Engineer: The target is Immunity protein 22, from the Terrabacteria group, possibly just one domain of it: MSGTEHLQKHQIHVWVGTYTGDDDTWSHYFDQDEYGADCGFCTDTGMEWFDYDFFAEYNAGEVLKVEDVLLEVPFSEQFEDELFAACLQYGVKRATHCVSLMDFDGSAKPGQAYNQLVYVGAFKAMA

The starting design is an 84-residue minibinder: VVEVTAEAFRDYFASPEDRLAIAILRDQIAAVAVRNGLPFDPDEDFFGGNPPAAAAFLEATPGDRRSRRWARRIEAFIDEVRRR

In silico complex, binder last:
């Protein structure tokens, strides 16, 4: 066991909204194995690569109140109020899907839709 | 013969990247427990304390590349420890 168990500051970036496409189209948007940097997510955000270990996706299978979808965002218990307020600010009260990425270093504009999901910002988490 | 223990699990997955990925997975398991009305002990070492159960839970999680990858990694760890 190493002595490196200190909590560190991270940023959790969140996209949330109602996705109307099928599962195959959803999967292709994030598929770096086949498309590399040309996957839709990389193209739209300017990333050359993102680590799937730090990427979370959730499909509720139905339209839910956004706060019920946001439970699936890693470490969201640390920023629940801030995240919910951001969703309301950008008009997202109900959703089917959310995506999050820890320490995202690409470009995304709050309030803009990416693959039908609205980017609502970055939220501090200790992990 | 090395038993499947929390210490063996931590030693096998010792890298900072693996530790962070495991922390993310632990947090998502807590969220699933909440969604299903199941108890979750935040102080329990779910992964190291019962790696077979952790792998089974992650394998049952639908459509998530990270959960599936980690289920297979934990199963490989279990197989490695139990191989004689």
């Amino acid at each position: 066991m190493s002595g490196t168990e200190h909590l560190q500051k991270h940023q959790i970036h969140v996209w949330v909204g109602t996705y109307t496409g099928d599962d195959d189209t959803w999967s292709h948007y994030f598929d770096q194995d086949e498309y590399g940097a040309d996957c839709g997510f990389c193209t739209d955000t300017g990333m050359e690569w993102f680590d799937y270990d730090f990427f979370a996706e959730y499909n509720a299978g139905e339209v839910l109140k956004v706060e019920d979808v946001l439970l699936e965002v890693p470490f969201s218990e640390q920023f629940e109020d801030e995240l919910f307020a951001a969703c309301l600010q950008y008009g997202v009260k109900r959703a089917t899907h959310c995506v999050s990425l820890m320490d995202f270093d690409g470009s995304a504009k709050p309030g803009q839709a990416y693959n039908q999901l609205v980017y609502v910002g970055a939220f501090k988490a200790m992990a | 013969v090395v038993e499947v223990t929390a210490e063996a699990f931590r030693d096998y997955f010792a890298s900072p990247e693996d530790r962070l990925a495991i922390a993310i997975l632990r947090d998502q398991i807590a969220a699933v427990a909440v969604r299903n009305g199941l108890p979750f002990d935040p102080d329990e070492d779910f992964f190291g304390g019962n790696p077979p159960a952790a792998a089974a839970f992650l394998e049952a999680t639908p459509g998530d590349r990270r959960s599936r990858r980690w289920a297979r990694r934990i199963e490989a760890f279990i197989d490695e420890v139990r191989r004689r």

Where does it sit?

Analyst: Every structure and effect here is predicted, and none rests on a binding measurement. Binder helix 2 lays L20 and I24 on a hydrophobic patch formed by target F54, P74, F75 and M102. Binder helix 4 brings R65, R66, R69 and W70 to the more polar surface around target Y52 and D53.

Engineer: Does the binder variant I24R+R66K outperform the start?

Analyst: No, it is predicted to underperform badly, with no reliable pose. Binder I24 normally rests against target F54, P74, F75 and M102, while binder R66 hydrogen-bonds to the target's F55 backbone. Burying a charge at 24 is a likely cost, though the lysine may contribute.

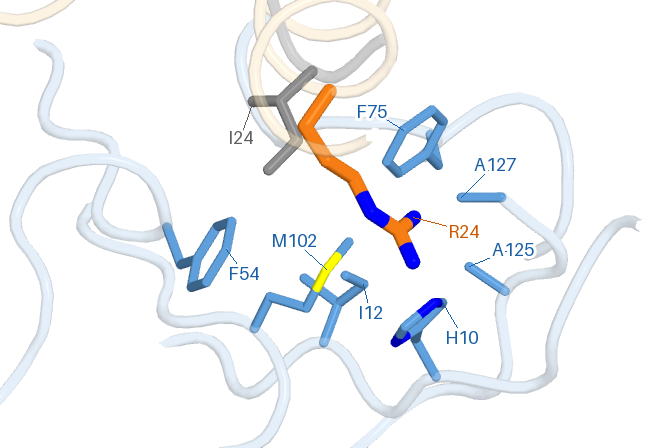
I24R laid onto the earlier pose, with the old side chain gray, the new one orange and target residues, including F54, F75 and M102, blue. Each close-up shows one of several predicted models, with close polar atoms joined by dashes; some don't hold up in repeat predictions, and the text doesn't count them.

Engineer: Is L20T+G63R an improvement?

Analyst: No, it is a large predicted step backward, and its placement is uncertain. Binder L20 lies against target H10, F54, M102 and A127, whereas binder G63 only grazes target E57. The smaller, more polar threonine probably covers that patch poorly.

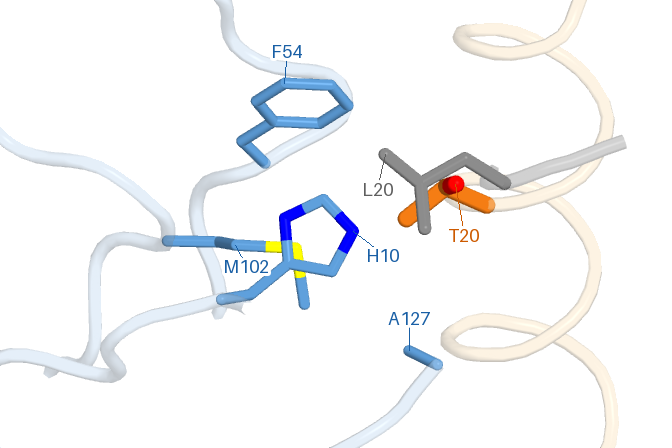
L20T beside target H10, F54, M102 and A127.

Engineer: Does D11A+E17Q+R65L bind more tightly?

Analyst: No, less tightly in the prediction, with no dependable pose. Binder D11 and E17 have little contact to lose, but R65 hydrogen-bonds to target S27 and leans on target Y52. Leucine cannot make that bond, which may explain the decline.

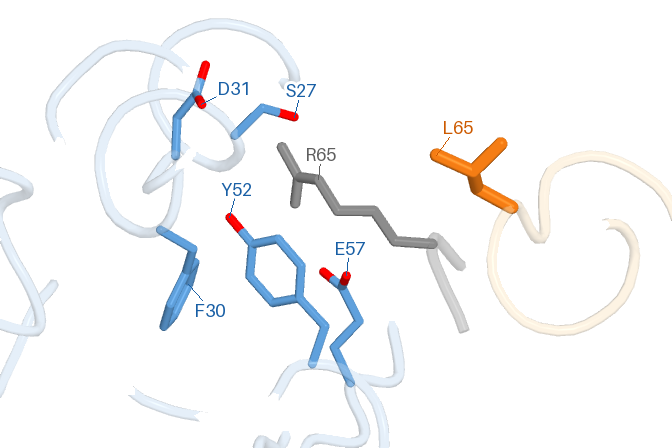
R65L near target S27, D31 and Y52.

Engineer: Does A21R+I24E+D27N outperform the start?

Analyst: No, it is computed to do far worse and cannot be placed reliably. Originally, binder A21 touches target D53, and binder D27 hydrogen-bonds to the target's F75 backbone. Any of the substitutions could hurt, but glutamate at 24 looks especially unsuited to the hydrophobic patch.

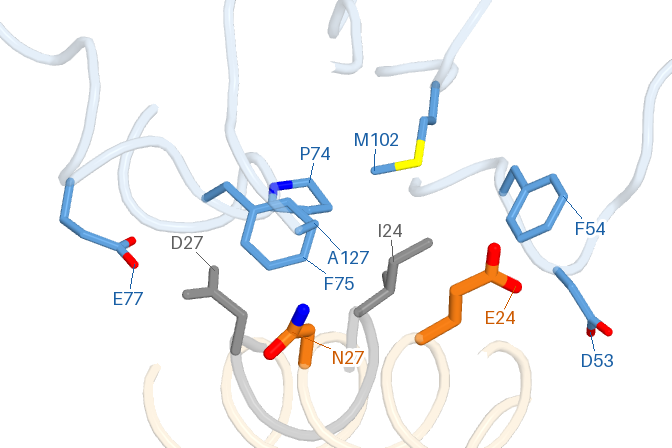
I24E+D27N laid onto the earlier pose, near target F54, P74, F75 and E77.

Engineer: Is D11Y+Q28E an improvement?

Analyst: No, a large step backward is predicted, leaving the pose unresolved. Binder D11 has no steady partner, while Q28 touches target P74 and hydrogen-bonds to the target's E72 backbone. Glutamate removes the amide's hydrogen-bond donor and adds negative charge near an acid, a plausible penalty.

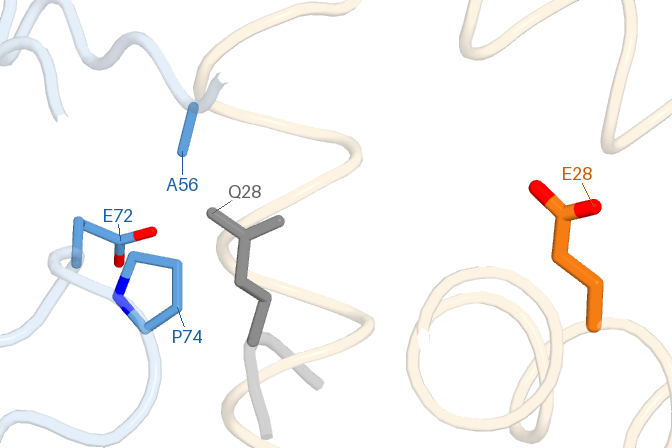
Q28E laid onto the earlier pose, beside target A56, E72 and P74.

Engineer: Does A60S+R65P bind more tightly?

Analyst: No, it is expected to bind far less tightly, with no trustworthy pose. Binder A60 makes no lasting contact. Proline at 65 gives up arginine's reach toward target S27 and Y52, and might also disturb binder helix 4.

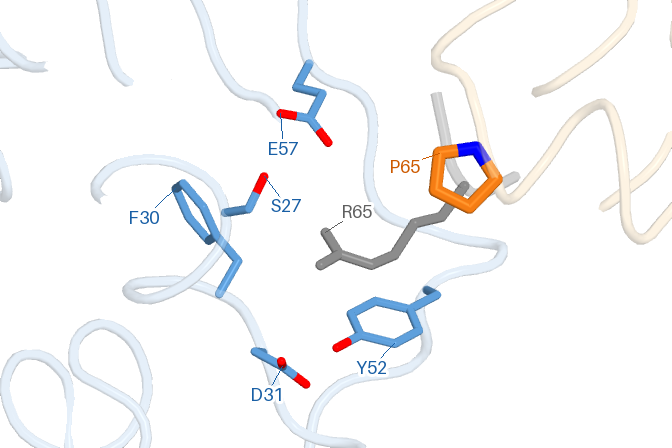
R65P near target S27, F30 and Y52.

Engineer: Does L20Q+D27Q+R69I outperform the start?

Analyst: No, it is predicted to underperform greatly, and its contacts are uncertain. It makes binder position 20 polar, alters the residue bonded to the target's F75 backbone, and removes binder R69's salt bridge to target D53. Poorer hydrophobic packing is a reasonable suspect, but the effects cannot be separated.

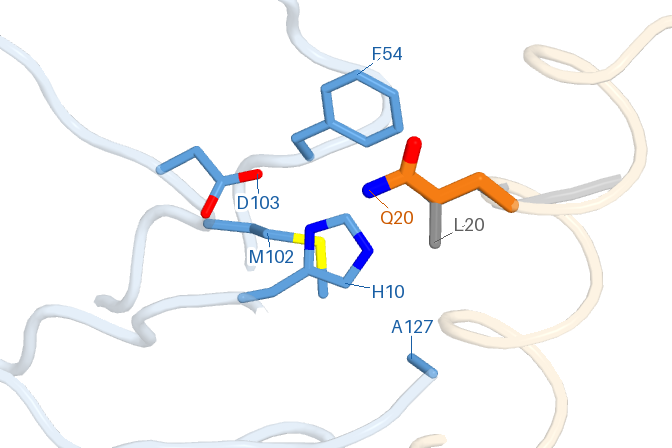
L20Q laid onto the earlier pose, near target H10, F54 and M102.

Engineer: Is R10Q+E17L+R65K an improvement?

Analyst: No, it is a predicted step backward without a settled pose. In the start, binder R10 touches target M1, and binder E17 brushes target F54. Lysine keeps the charge at 65 but may not reproduce arginine's contacts with target S27 and Y52.

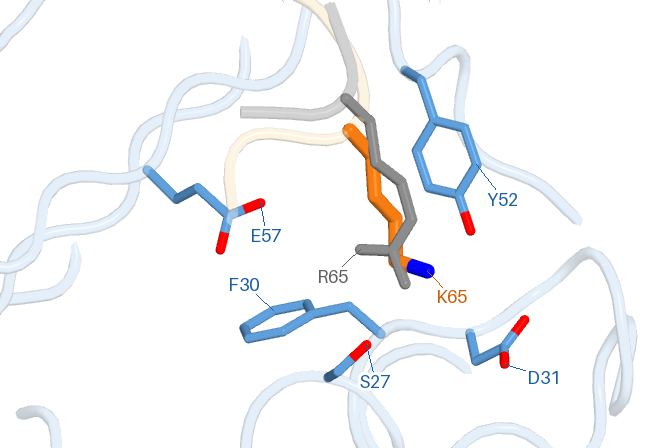
R65K near target S27, D31 and Y52.

Engineer: Does V32I+R65K+R66Q bind more tightly?

Analyst: No, less tightly as modelled, and again the placement is unclear. Binder V32 hardly reaches target E72, whereas the replaced arginines engage target S27, Y52, D53, F55 and A56. R65K recurs in a losing variant, which raises suspicion without isolating it.

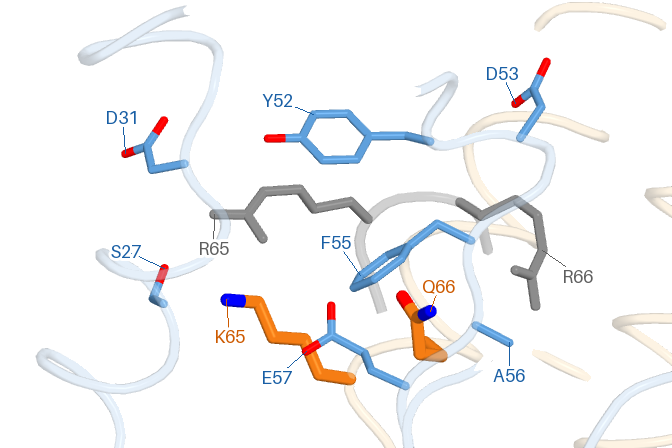
R65K+R66Q laid onto the earlier pose, near target S27, Y52, D53 and F55.

Engineer: Does I24Q+D27E outperform the start?

Analyst: No, it falls far short in the prediction and has no reliable pose. Both original binder residues lie against target P74 and F75. Even a neutral polar group may be unwelcome at 24, though lengthening the acid at 27 could also matter.

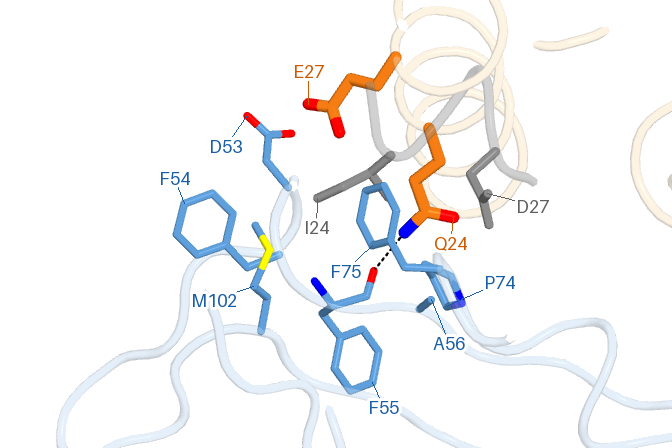
I24Q+D27E beside target F54, P74, F75 and M102.

Engineer: Is E17R+A31R+D64S an improvement?

Analyst: Yes, a predicted improvement, and it becomes the best design so far. Binder E17 and A31 scarcely reach the target. Now R17 forms a salt bridge with target D51 and rests on target F54. Binder R31 pairs with target E77 and hydrogen-bonds to target S76 and the L71 backbone. Binder position 64 still has no steady contact, so the arginines probably help by reaching acids flanking the hydrophobic patch.

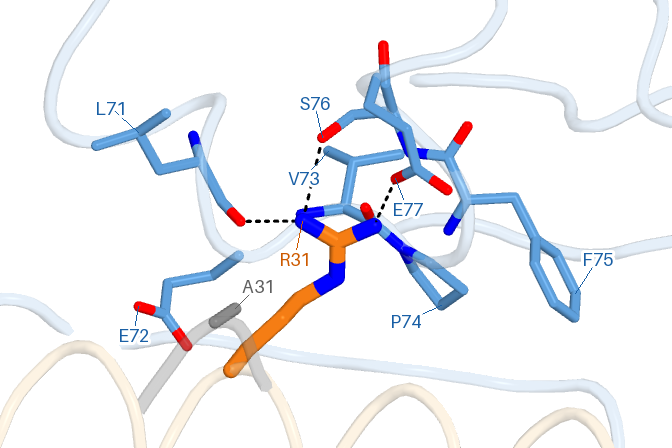
A31R beside target L71, E72, S76 and E77.

Engineer: Does adding R69Y+W70N to that design tighten binding?

Analyst: No, predicted binding is about as tight, so neither substitution is kept. Binder R69's salt bridge and W70's hydrogen bond to target D53 give way to tyrosine packing and a glancing asparagine contact. Binder R65 also loses target S27 and Y52, and binder I24 loses target P74. The contacts do not explain why this costs so little.

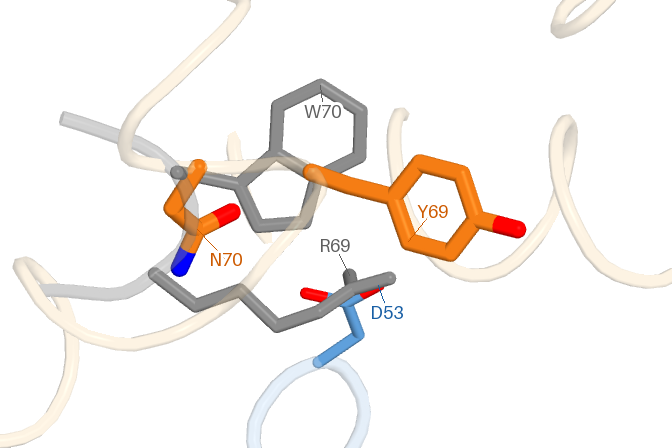
R69Y+W70N beside target D53, with the old binder laid onto the new pose.

Engineer: Does R17T+R66Y outperform the best design so far?

Analyst: No, it is predicted to underperform. Binder T17 still touches target F54 but loses the salt bridge to target D51. Binder Y66 lies against target Y52 and F55 without arginine's backbone hydrogen bond. These losses seem to outweigh a new bridge from binder R73 to target D53.

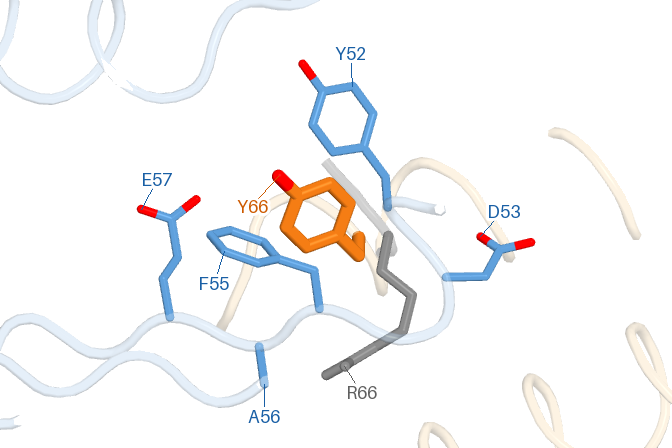
R66Y near target Y52, D53 and F55.

Engineer: Is I24L+V34R an improvement?

Analyst: Yes, an improvement is predicted, and both substitutions carry forward. Binder L24 meets the same hydrophobic target residues as isoleucine, while position 34 goes from no steady contact to just reaching target L71. Binder A21 gains target F54, and binder R66 trades its bond to target F55 for contact with Y52. Leucine may fit better, or added positive charge may suit this acidic surface.

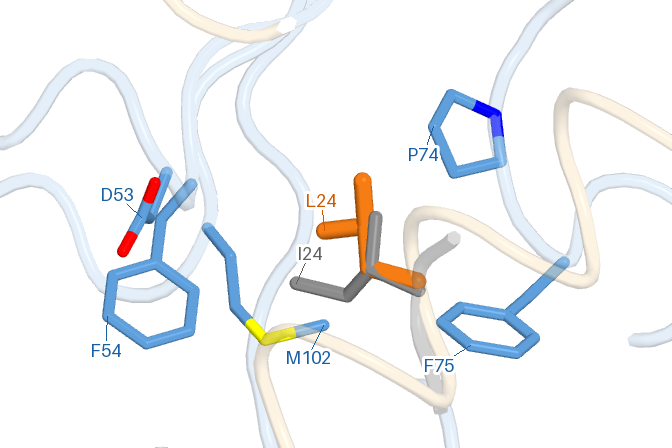
I24L against target F54, P74, F75 and M102.

Engineer: Does R31I+R65K bind more tightly than this new design?

Analyst: No, less tightly by prediction. Binder I31 touches target L71 and E72 but loses arginine's hydrogen bonds and its bridge to target E77. Binder K65 forms salt bridges with target D31 and D33, yet lacks R65's hydrogen bonds to target S27 and Y52. Losing either network could be responsible.

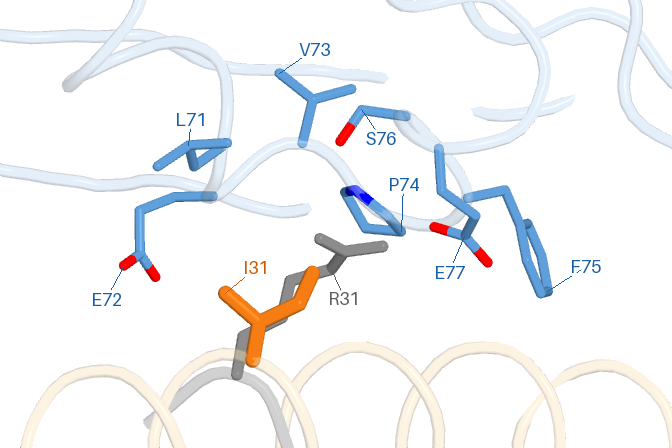
R31I beside target L71, E72, S76 and E77.

Engineer: Does D27N+R66H outperform the best design so far?

Analyst: No, it is computed to underperform. Binder N27 keeps the bond to the target's F75 backbone and replaces a like-charge approach to target E77 with a hydrogen bond. Binder H66 keeps target D53 but exchanges target Y52 and A56 for F55. The change at 27 looks favorable, so the contacts offer no clear explanation.

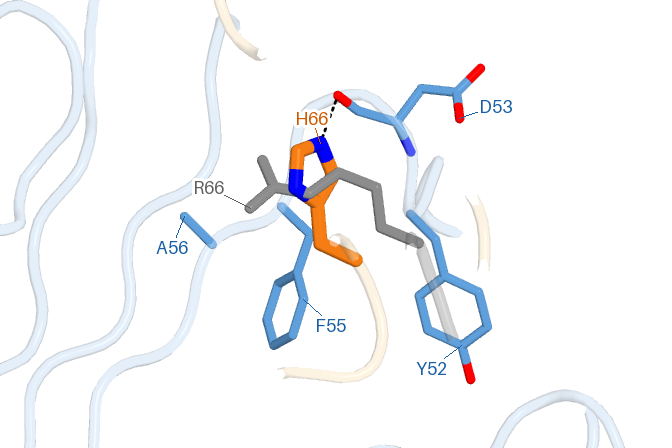
R66H near target Y52, D53, F55 and A56.

Engineer: Is D27Y+R31M an improvement?

Analyst: No, it is a predicted step backward. Binder Y27 gives up the bond to target F75 and takes over R31's hydrogen bonds to target S76 and the L71 and V73 backbones. Binder M31 merely rests on target L71 and E72. Neither replaces the salt bridge to target E77, which may matter more than the added packing.

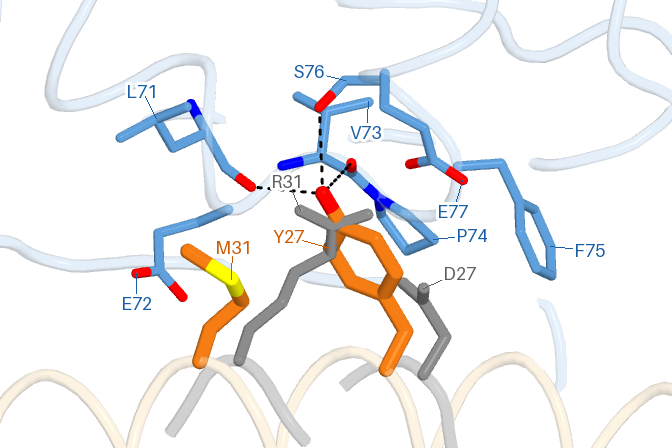
D27Y+R31M along target L71 through E77.

Engineer: Does R26N+R66Q bind more tightly?

Analyst: Yes, more tightly in the prediction, and both are kept. Binder position 26 has no steady contact before or after. Binder Q66 stays against target Y52 and D53, leaves A56, and hydrogen-bonds to the D53 backbone. Elsewhere, binder R17 gains target D53 and binder Q28 gains target A56, while binder A21, L24 and W70 give up some interactions. Glutamine may suit this spot, and its earlier loss could reflect the accompanying V32I+R65K, but R26N may share the credit.

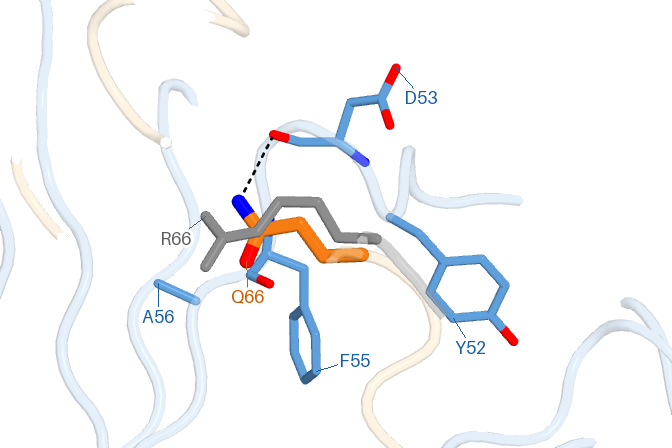
R66Q beside target Y52, D53, F55 and A56.

Engineer: Which design is best overall?

Analyst: The one carrying E17R+I24L+R26N+A31R+V34R+D64S+R66Q. It is predicted to be far better than the start, with a confidently modelled interface: VVEVTAEAFRDYFASPRDRLAIALLNDQIARVARRNGLPFDPDEDFFGGNPPAAAAFLEATPGSRQSRRWARRIEAFIDEVRRR

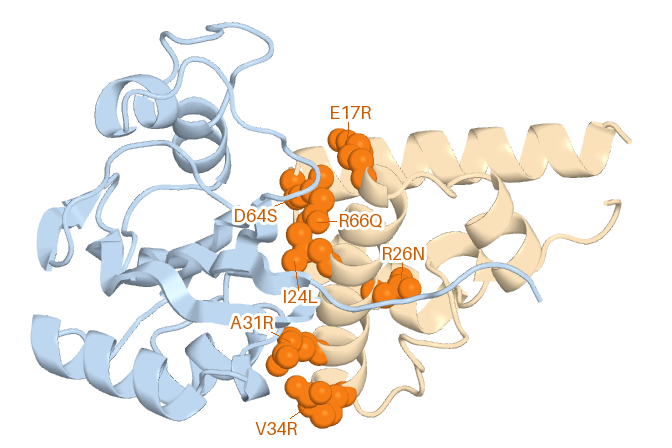
The final complex, with the target pale blue, the binder pale orange and side chains that differ from the start as orange spheres.

Engineer: What does this target want from a binder?

Analyst: The predictions favor a hydrophobic center with positive charge around it, though no substitution appears alone, so each preference is an inference. Leucines at binder positions 20 and 24 cover the patch around target F54 and F75. Beside them, binder D27 bonds to the target's F75 backbone, and neutral Q28 rests on target P74.

Around that center, they favor binder arginine at 17 for target D51, at 31 for target E77 and the nearby backbone, and at 65 for target S27, D31 and D33. Glutamine can serve at binder position 66, where variants with aromatic rings fare worse, and positions 69 and 70 tolerate some change. The predictions argue against polar or charged residues at binder 20 and 24, an acid at 28, and replacing the arginines at 17, 31 or 65, even with lysine at 65.